Student: The target is a bacterial pyridoxamine 5'-phosphate oxidase N-terminal domain-containing protein.

Target sequence: MNDATRLLGEQQYVELTTFRRNGTPVATPVWIAPDGDDLLIVTVDDTGKTKRLAHTARVELRPCDMRGRVDTDAPRYAARARVERGEAAVARVKKAVGAKYGWWYRALTLFEPVLDRLPGRKVRAAIIVTDVELLES

Starting nanobody, numbered sequentially: EVQLVESGGGLVQAGGSLRLSCVASGIEDGMEFMAWYRQPPGNERDWVATILYSVTKYADSVKGRFTVSRDNAKNTLYLQMNSLEPEDTATYYCWDFFIPIWGQGTLVTVSS

Co-folded model of the target and the binder:
């Protein structure tokens, strides 16, 4: 695991930026946890993030605070991301996020039966982040 | 920038009602899985209510008195609180399950 991946994986709150086809950045805070050399993000499939990643694997990451605010001087990281679907991918990301954010996992278990029965495209997915590199400012 | 901003708190006598609002700005993925939490003075945050699409669930202590609802056109989550009790005194926070941020909360004080 390189230092950039480790430092991001240690951050409590991280902002993920994905890009529209026209290059417009869209930033949102995410649940993110390390697993081996990867960073894993839990998300709902067929949302803005997963739709944008279908067109480009390029992402950027920045630490943020618990209010979602990013300091002007916060480091910026470039990375690549892909969406992984299916039971194994979801189990992997839930385990990693649960290990980092314990209370999140407990909250999830109260609603797991409802989440598992969501109709259509509203199932959970994993975003796998790789090739993390600090951007020089 | 994504933000959650709670409002509608205040001082109310026991038996009274308040309606809390949570306005989300900058969100793209909708407010489909949202919750209300509260933090009584000197205590940890407690779950109050959840709305997942059309399904709602409530903590036993508020069931029958509180109603959670959502207006997606306004990106706003609501908590209607009726028959308030002194034990309901807390700072109330809204929560999006998939966007891990907190607002500053809105204080509800219920006097006896």
């Amino acid at each position: 695991m390189n230092d950039a991946t480790r430092l991001l994986g240690e951050q409590q709150y991280v902002e993920l930026t994905t890009f529209r086809r026209n290059g417009t950045p869209v930033a949102t805070p995410v649940w993110i946890a390390p697993d081996g050399d990867d960073l894993l993000i839990v998300t709902v499939d067929d949302t803005g993030k997963t739709k944008r990643l279908a067109h480009t694997a390029r992402v950027e990451l920045r630490p943020c605070d618990m209010r979602g605010r990013v300091d002007t001087d916060a480091p910026r990281y470039a990375a690549r991301a892909r969406v992984e679907r299916g039971e194994a991918a979801v189990a992997r990301v839930k385990k990693a996020v649960g290990a980092k954010y314990g209370w999140w996992y407990r909250a999830l278990t109260l609603f797991e039966p409802v989440l598992d029965r969501l109709p259509g495209r509203k199932v959970r997915a994993a975003i796998i982040v790789t090739d993390v590199e600090l951007l020089e400012s | 920038e994504v933000q959650l901003v709670e409002s509608g708190g205040g001082l109310v006598q026991a038996g009274g009602s308040l309606r809390l609002s949570c306005v989300a700005s900058g969100i793209e993925d909708g407010m489909e899985f949202m919750a209300w939490y509260r933090q009584p003075p000197g205590n940890e945050r407690d779950w109050v209510a959840t709305i997942l699409y059309s399904v709602t669930k409530y903590a036993d202590s508020v069931k029958g008195r509180f109603t959670v609802s959502r207006d997606n056109a306004k990106n706003t989550l609501y908590l209607q609180m009726n028959s308030l009790e002194p034990e309901d005194t807390a700072t109330y926070y809204c929560w999006d399950f998939f966007i891990p941020i907190w607002g500053q909360g809105t204080l509800v004080t219920v006097s006896s």

Tutor: All structures and binding outcomes here are computational predictions, and none has been measured.

Student: What does L52A/K57W/F98L do to the nanobody?

Tutor: Predicted affinity rises, making this variant the incumbent. In CDR2, K57 touches only the target's F111, whereas W57 spreads over F111, V114 and L115, a hydrophobic helical surface that plausibly suits a broad ring. The smaller A52 gives up target V114 but keeps L115, and binder V55 gains target L118. In CDR3, L98 meets target V44 just as phenylalanine does. No substitution can take sole credit.

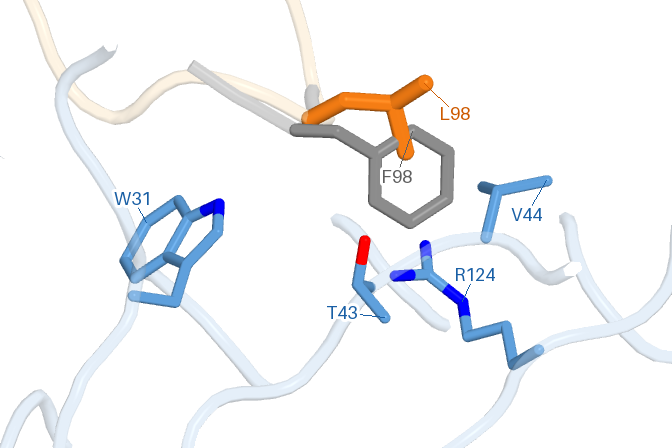
F98L is shown near target W31, V44 and R124, with the old side chain gray, the new one orange and target residues blue. The close-ups each come from a single predicted structure, whose polar contacts are dashed; only those that persist from model to model count as bonds in the text.

Student: What about G30P/W57K on that background?

Tutor: The pair is computed to be unfavorable. Returning to lysine loses target V114 and L115, leaving F111. Position 30 in CDR1 has no steady contact as either residue, so the lost packing is the likelier cause, although proline could affect the loop.

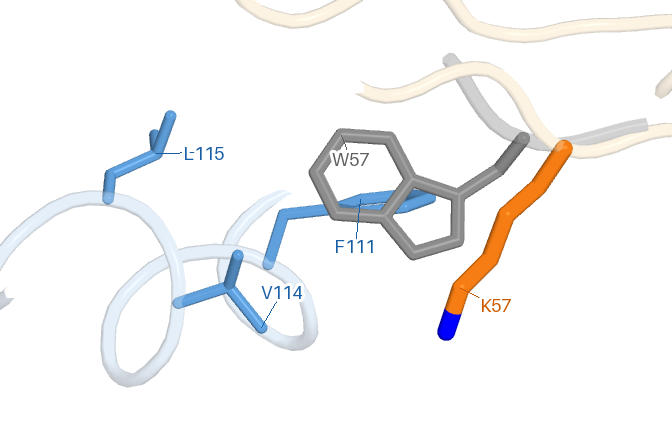
W57K is shown beside target F111, V114 and L115.

Student: And F33Y/I99P?

Tutor: This is computed to be favorable and becomes the incumbent. Y33 in CDR1 keeps target L115 but loses F111, while P99 in CDR3 rests on target P29, as isoleucine does. The gains lie elsewhere: binder E32 forms salt bridges with target R121 and R124, and binder F97 packs against target W31. Binder L98 and I101 lose target V44 and M66, respectively. Proline may settle CDR3 into a useful shape, but its effect is not isolated.

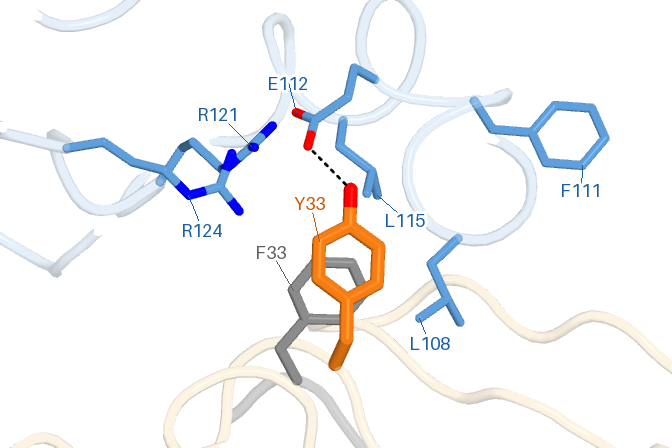
F33Y is shown among target L108, F111, L115 and R121.

Student: How does G30P/E32F/Y33F/T56L compare?

Tutor: Predicted affinity rises, and all four substitutions carry forward. F32 trades the salt bridges for packing on target V44. The restored F33 reaches target L108 and F111 as well as L115, and binder Y53 gains packing on target K122. P30 and L56, like their predecessors, make no steady contact. Nonpolar packing seems to make up for the lost charge pairs, and P30 is evidently tolerable in this combination.

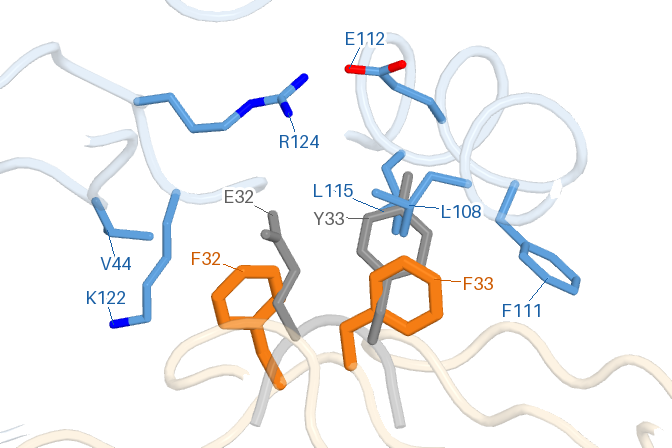
Y33F and E32F are shown with target V44, L108, F111, L115 and R124.

Student: Next is A52E/Y53Q/W95Y/P99V.

Tutor: Predicted affinity falls sharply, and no reliable binding arrangement emerges, so I can only reason from the incumbent. There, Y53 in CDR2 lies against target L115, L118, R121 and K122 and hydrogen-bonds to the K122 backbone. Glutamine lacks its ring, and E52 would bring charge beside target L115. The CDR3 changes may also disturb W95 on target L108 and P99 on target P29.

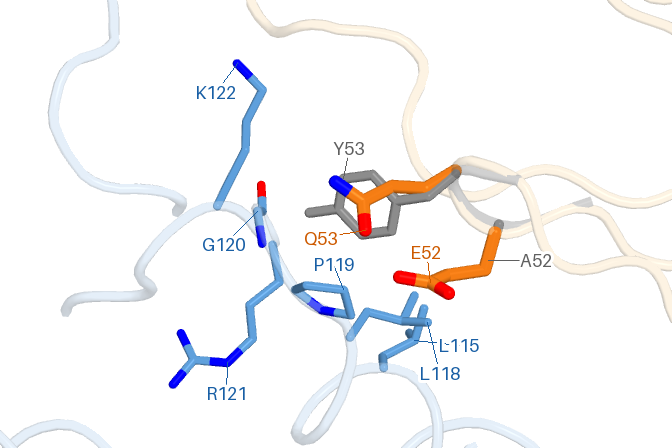
Y53Q and A52E are overlaid on the incumbent's pose near target L115, L118, R121 and K122.

Student: What happens with T50S/Y53W/W95E?

Tutor: It is computed to be strongly unfavorable, with no dependable placement on the target. Binder T50 has no steady contact to lose. W53 stays aromatic but is bulkier and lacks tyrosine's hydroxyl, while E95 replaces a large ring against target L108 with a charge. Either could be costly.

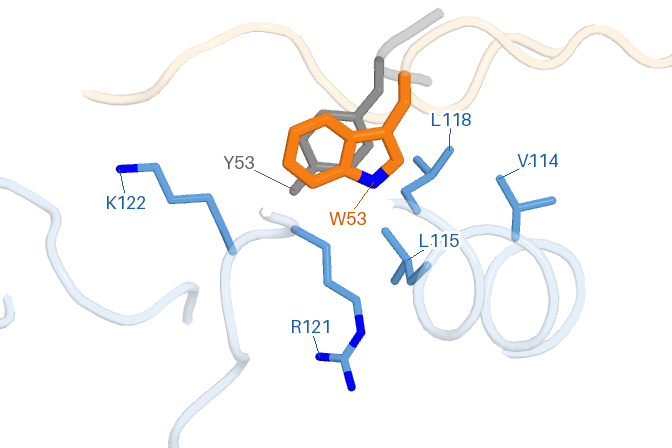
Y53W is shown with target L115, L118, R121 and K122.

Student: And Y53E/W95V/P100V/I101W?

Tutor: Predicted affinity falls steeply, and the complex is too uncertain to read new contacts. The rings at binder positions 53 and 95 both go. So does P100, which in the incumbent fits against target P29, V30 and W31, and a larger side chain replaces I101 beside target R67. The damage could come from any of these.

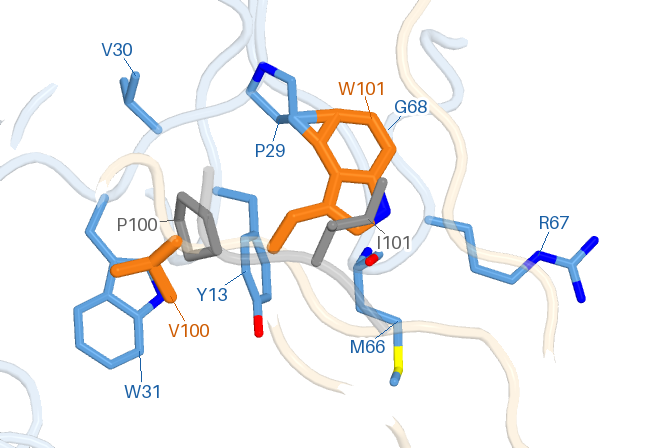
I101W and P100V are shown near target P29, V30, W31, M66 and R67.

Student: What does F33L/W57V give?

Tutor: Predicted affinity falls. Binder F33 covers target L108, F111 and L115, but L33 only grazes L108. V57 has no lasting contact, whereas W57 lies on target F111 and V114. Both replacements are hydrophobic, which suggests that this helical face also needs the reach and breadth of a ring.

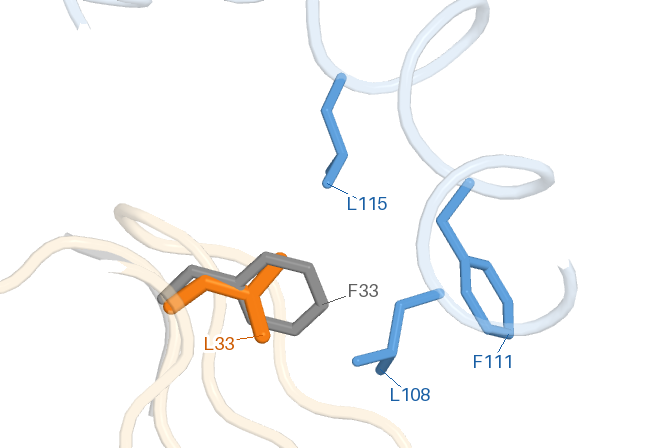
F33L is shown facing target L108, F111 and L115.

Student: How about F32I/F97M?

Tutor: That pair is computed to be highly unfavorable. I32 leaves target V44 and just brushes K122. M97 keeps the backbone hydrogen bond to target W31 and the contact with L108, but no longer packs on W31. Binder F33 also loses target L108, and Y53 its packing on K122, so the two rings may help position their neighbors.

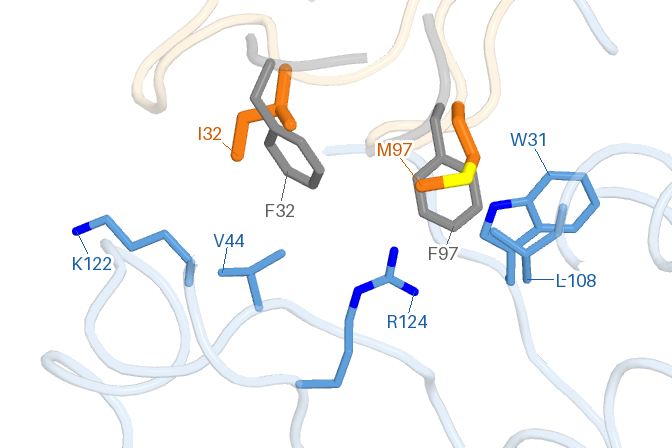
F97M and F32I are shown with target W31, V44, L108 and K122.

Student: What comes of D29T/F32V/A52I/Y53K?

Tutor: A large fall in predicted affinity. T29 in CDR1 still touches target T47 but lacks aspartate's hydrogen bond to the G48 backbone. V32 loses target V44, and I52 meets target F111 instead of L115. K53 retains only L118 of tyrosine's partners, and its positive charge is probably a poor match for target R121 and K122.

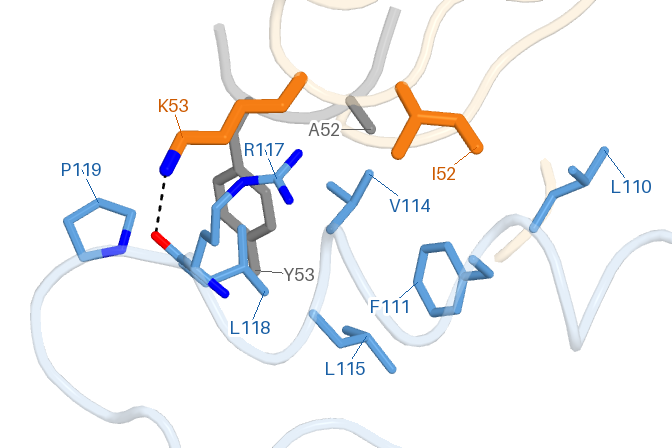
Y53K and A52I are shown near target F111, L115 and L118.

Student: And P99L/P100Y?

Tutor: This is computed to be very unfavorable and yields no trustworthy pose. The incumbent's prolines sit against the target's P29 to W31 stretch. Larger, more flexible residues may crowd that surface or let CDR3 lose its shape.

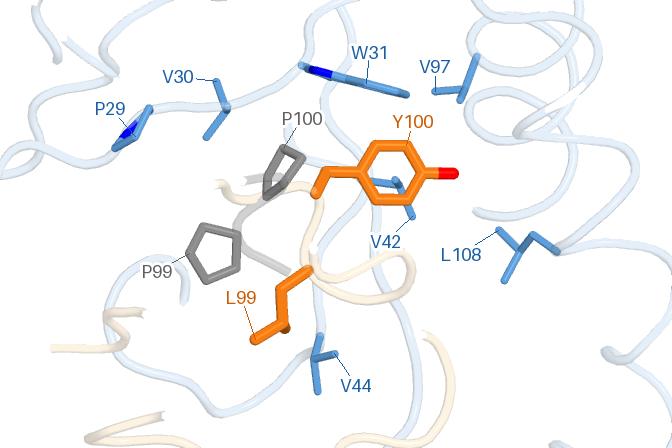
P100Y and P99L are shown beside target P29, V30 and W31.

Student: What about E28G/F97E/I101S?

Tutor: Predicted affinity falls heavily, with no settled arrangement to inspect. Glycine cannot make binder E28's salt bridge to target R52. E97 would put a charge where phenylalanine meets target W31 and L108, and serine offers less surface than I101 to target R67. Their separate costs are unknown.

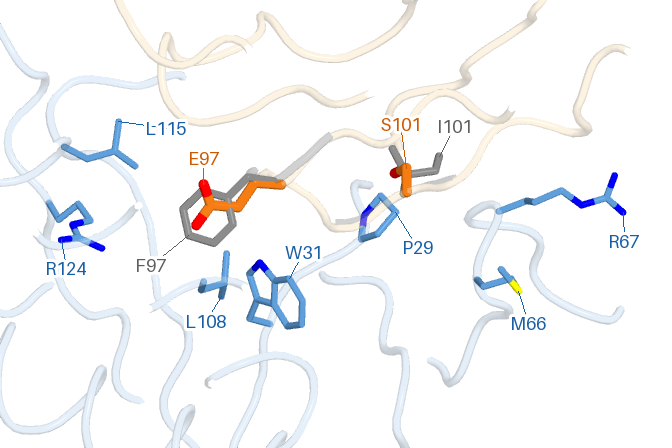
F97E and I101S are overlaid on the incumbent's pose near target W31, R67 and L108.

Student: How does F97L/P99V fare?

Tutor: It is computed to be markedly unfavorable. Like methionine, L97 keeps the backbone hydrogen bond and target L108 but loses packing on W31. V99 still touches target P29. Binder Y53 loses packing on target K122, while binder L98 gains V44 and I101 gains P29 and M66. The contacts hardly explain so large a fall, though ring packing on W31 and proline's rigidity may both matter.

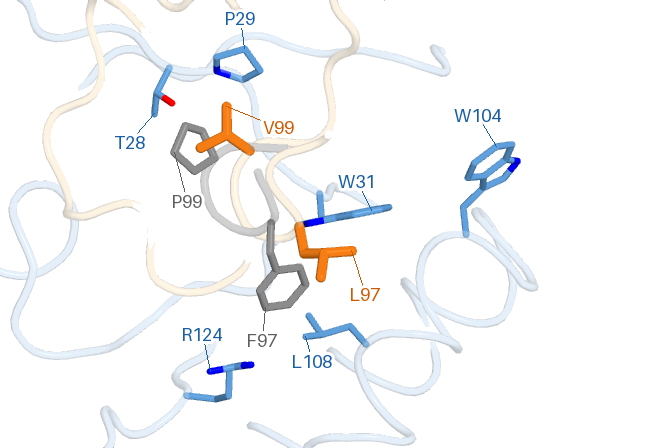
F97L and P99V are shown with target P29, W31 and L108.

Student: And A52L/Y53I/P100G?

Tutor: Predicted affinity falls a long way, and the binder finds no convincing position. The starting design accommodates L52, so I suspect the other substitutions more. I53 lacks tyrosine's ring and hydroxyl, and G100 loosens the backbone while removing the side chain that meets target P29, V30 and W31.

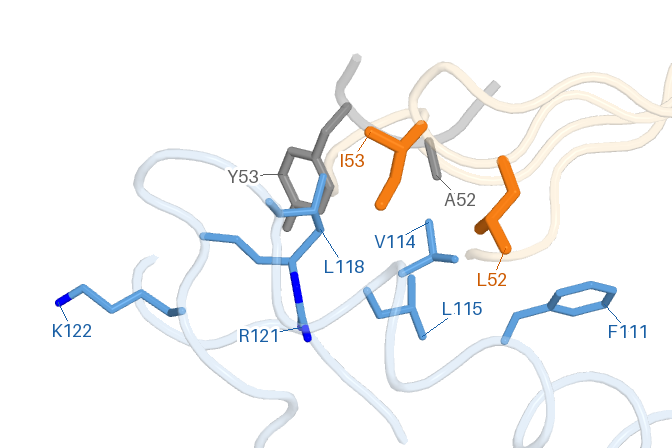
Y53I and A52L are shown near target L115, L118, R121 and K122.

Student: What does Y53D/P99W/P100D do?

Tutor: The computed effect is severely unfavorable, and the pose is unresolved. Aspartate might seem suited to target R121 and K122, but it cannot supply tyrosine's packing on L115 and L118. Both CDR3 prolines also go, and D100 would bring charge to a largely nonpolar patch.

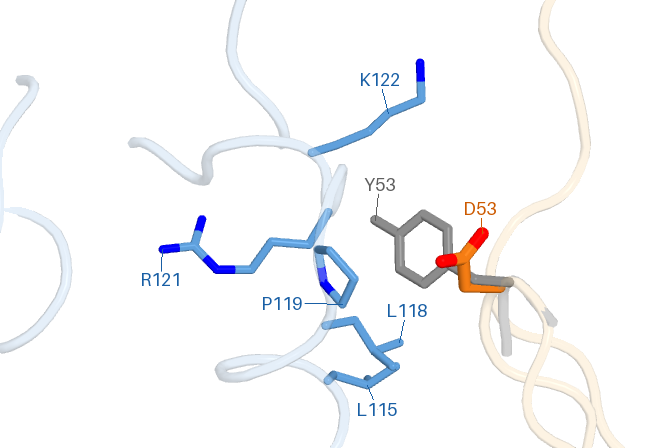
Y53D is overlaid on the incumbent's pose beside target L115, L118, R121 and K122.

Student: Which design is best overall?

Tutor: The incumbent from the fourth variant, which carries G30P/E32F/L52A/T56L/K57W/F98L/I99P relative to the start. Its predicted affinity is far higher, and its interface is confidently modelled.

Final sequence: EVQLVESGGGLVQAGGSLRLSCVASGIEDPMFFMAWYRQPPGNERDWVATIAYSVLWYADSVKGRFTVSRDNAKNTLYLQMNSLEPEDTATYYCWDFLPPIWGQGTLVTVSS

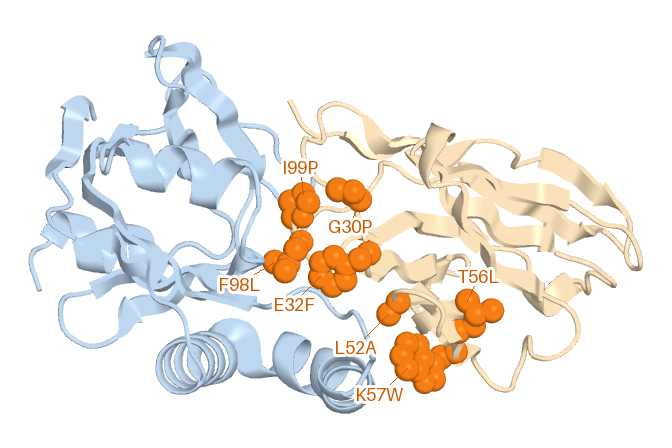
The whole final complex is shown with the target pale blue, the binder pale orange and side chains that differ from the start as orange spheres.

Student: What does this target want from a binder?

Tutor: The predictions favor broad aromatic side chains on the target's L108, F111 and V114 surface, supplied by binder F33, W57 and W95. They also favor F32 against target V44, F97 against W31, and Y53 spanning L115, L118, R121 and K122. Compact, rigid P99 and P100 suit the target's P29 to W31 stretch.

Polar contacts complete the modelled interface: binder E28 pairs with target R52, D29 bonds to the G48 backbone, and framework W102, which is never varied, makes a backbone hydrogen bond with M66.

The predictions argue against shrinking those rings to aliphatic side chains, putting charge on the nonpolar patches, or replacing Y53 or the CDR3 prolines. Because substitutions always come in groups, these preferences are inferences from combinations.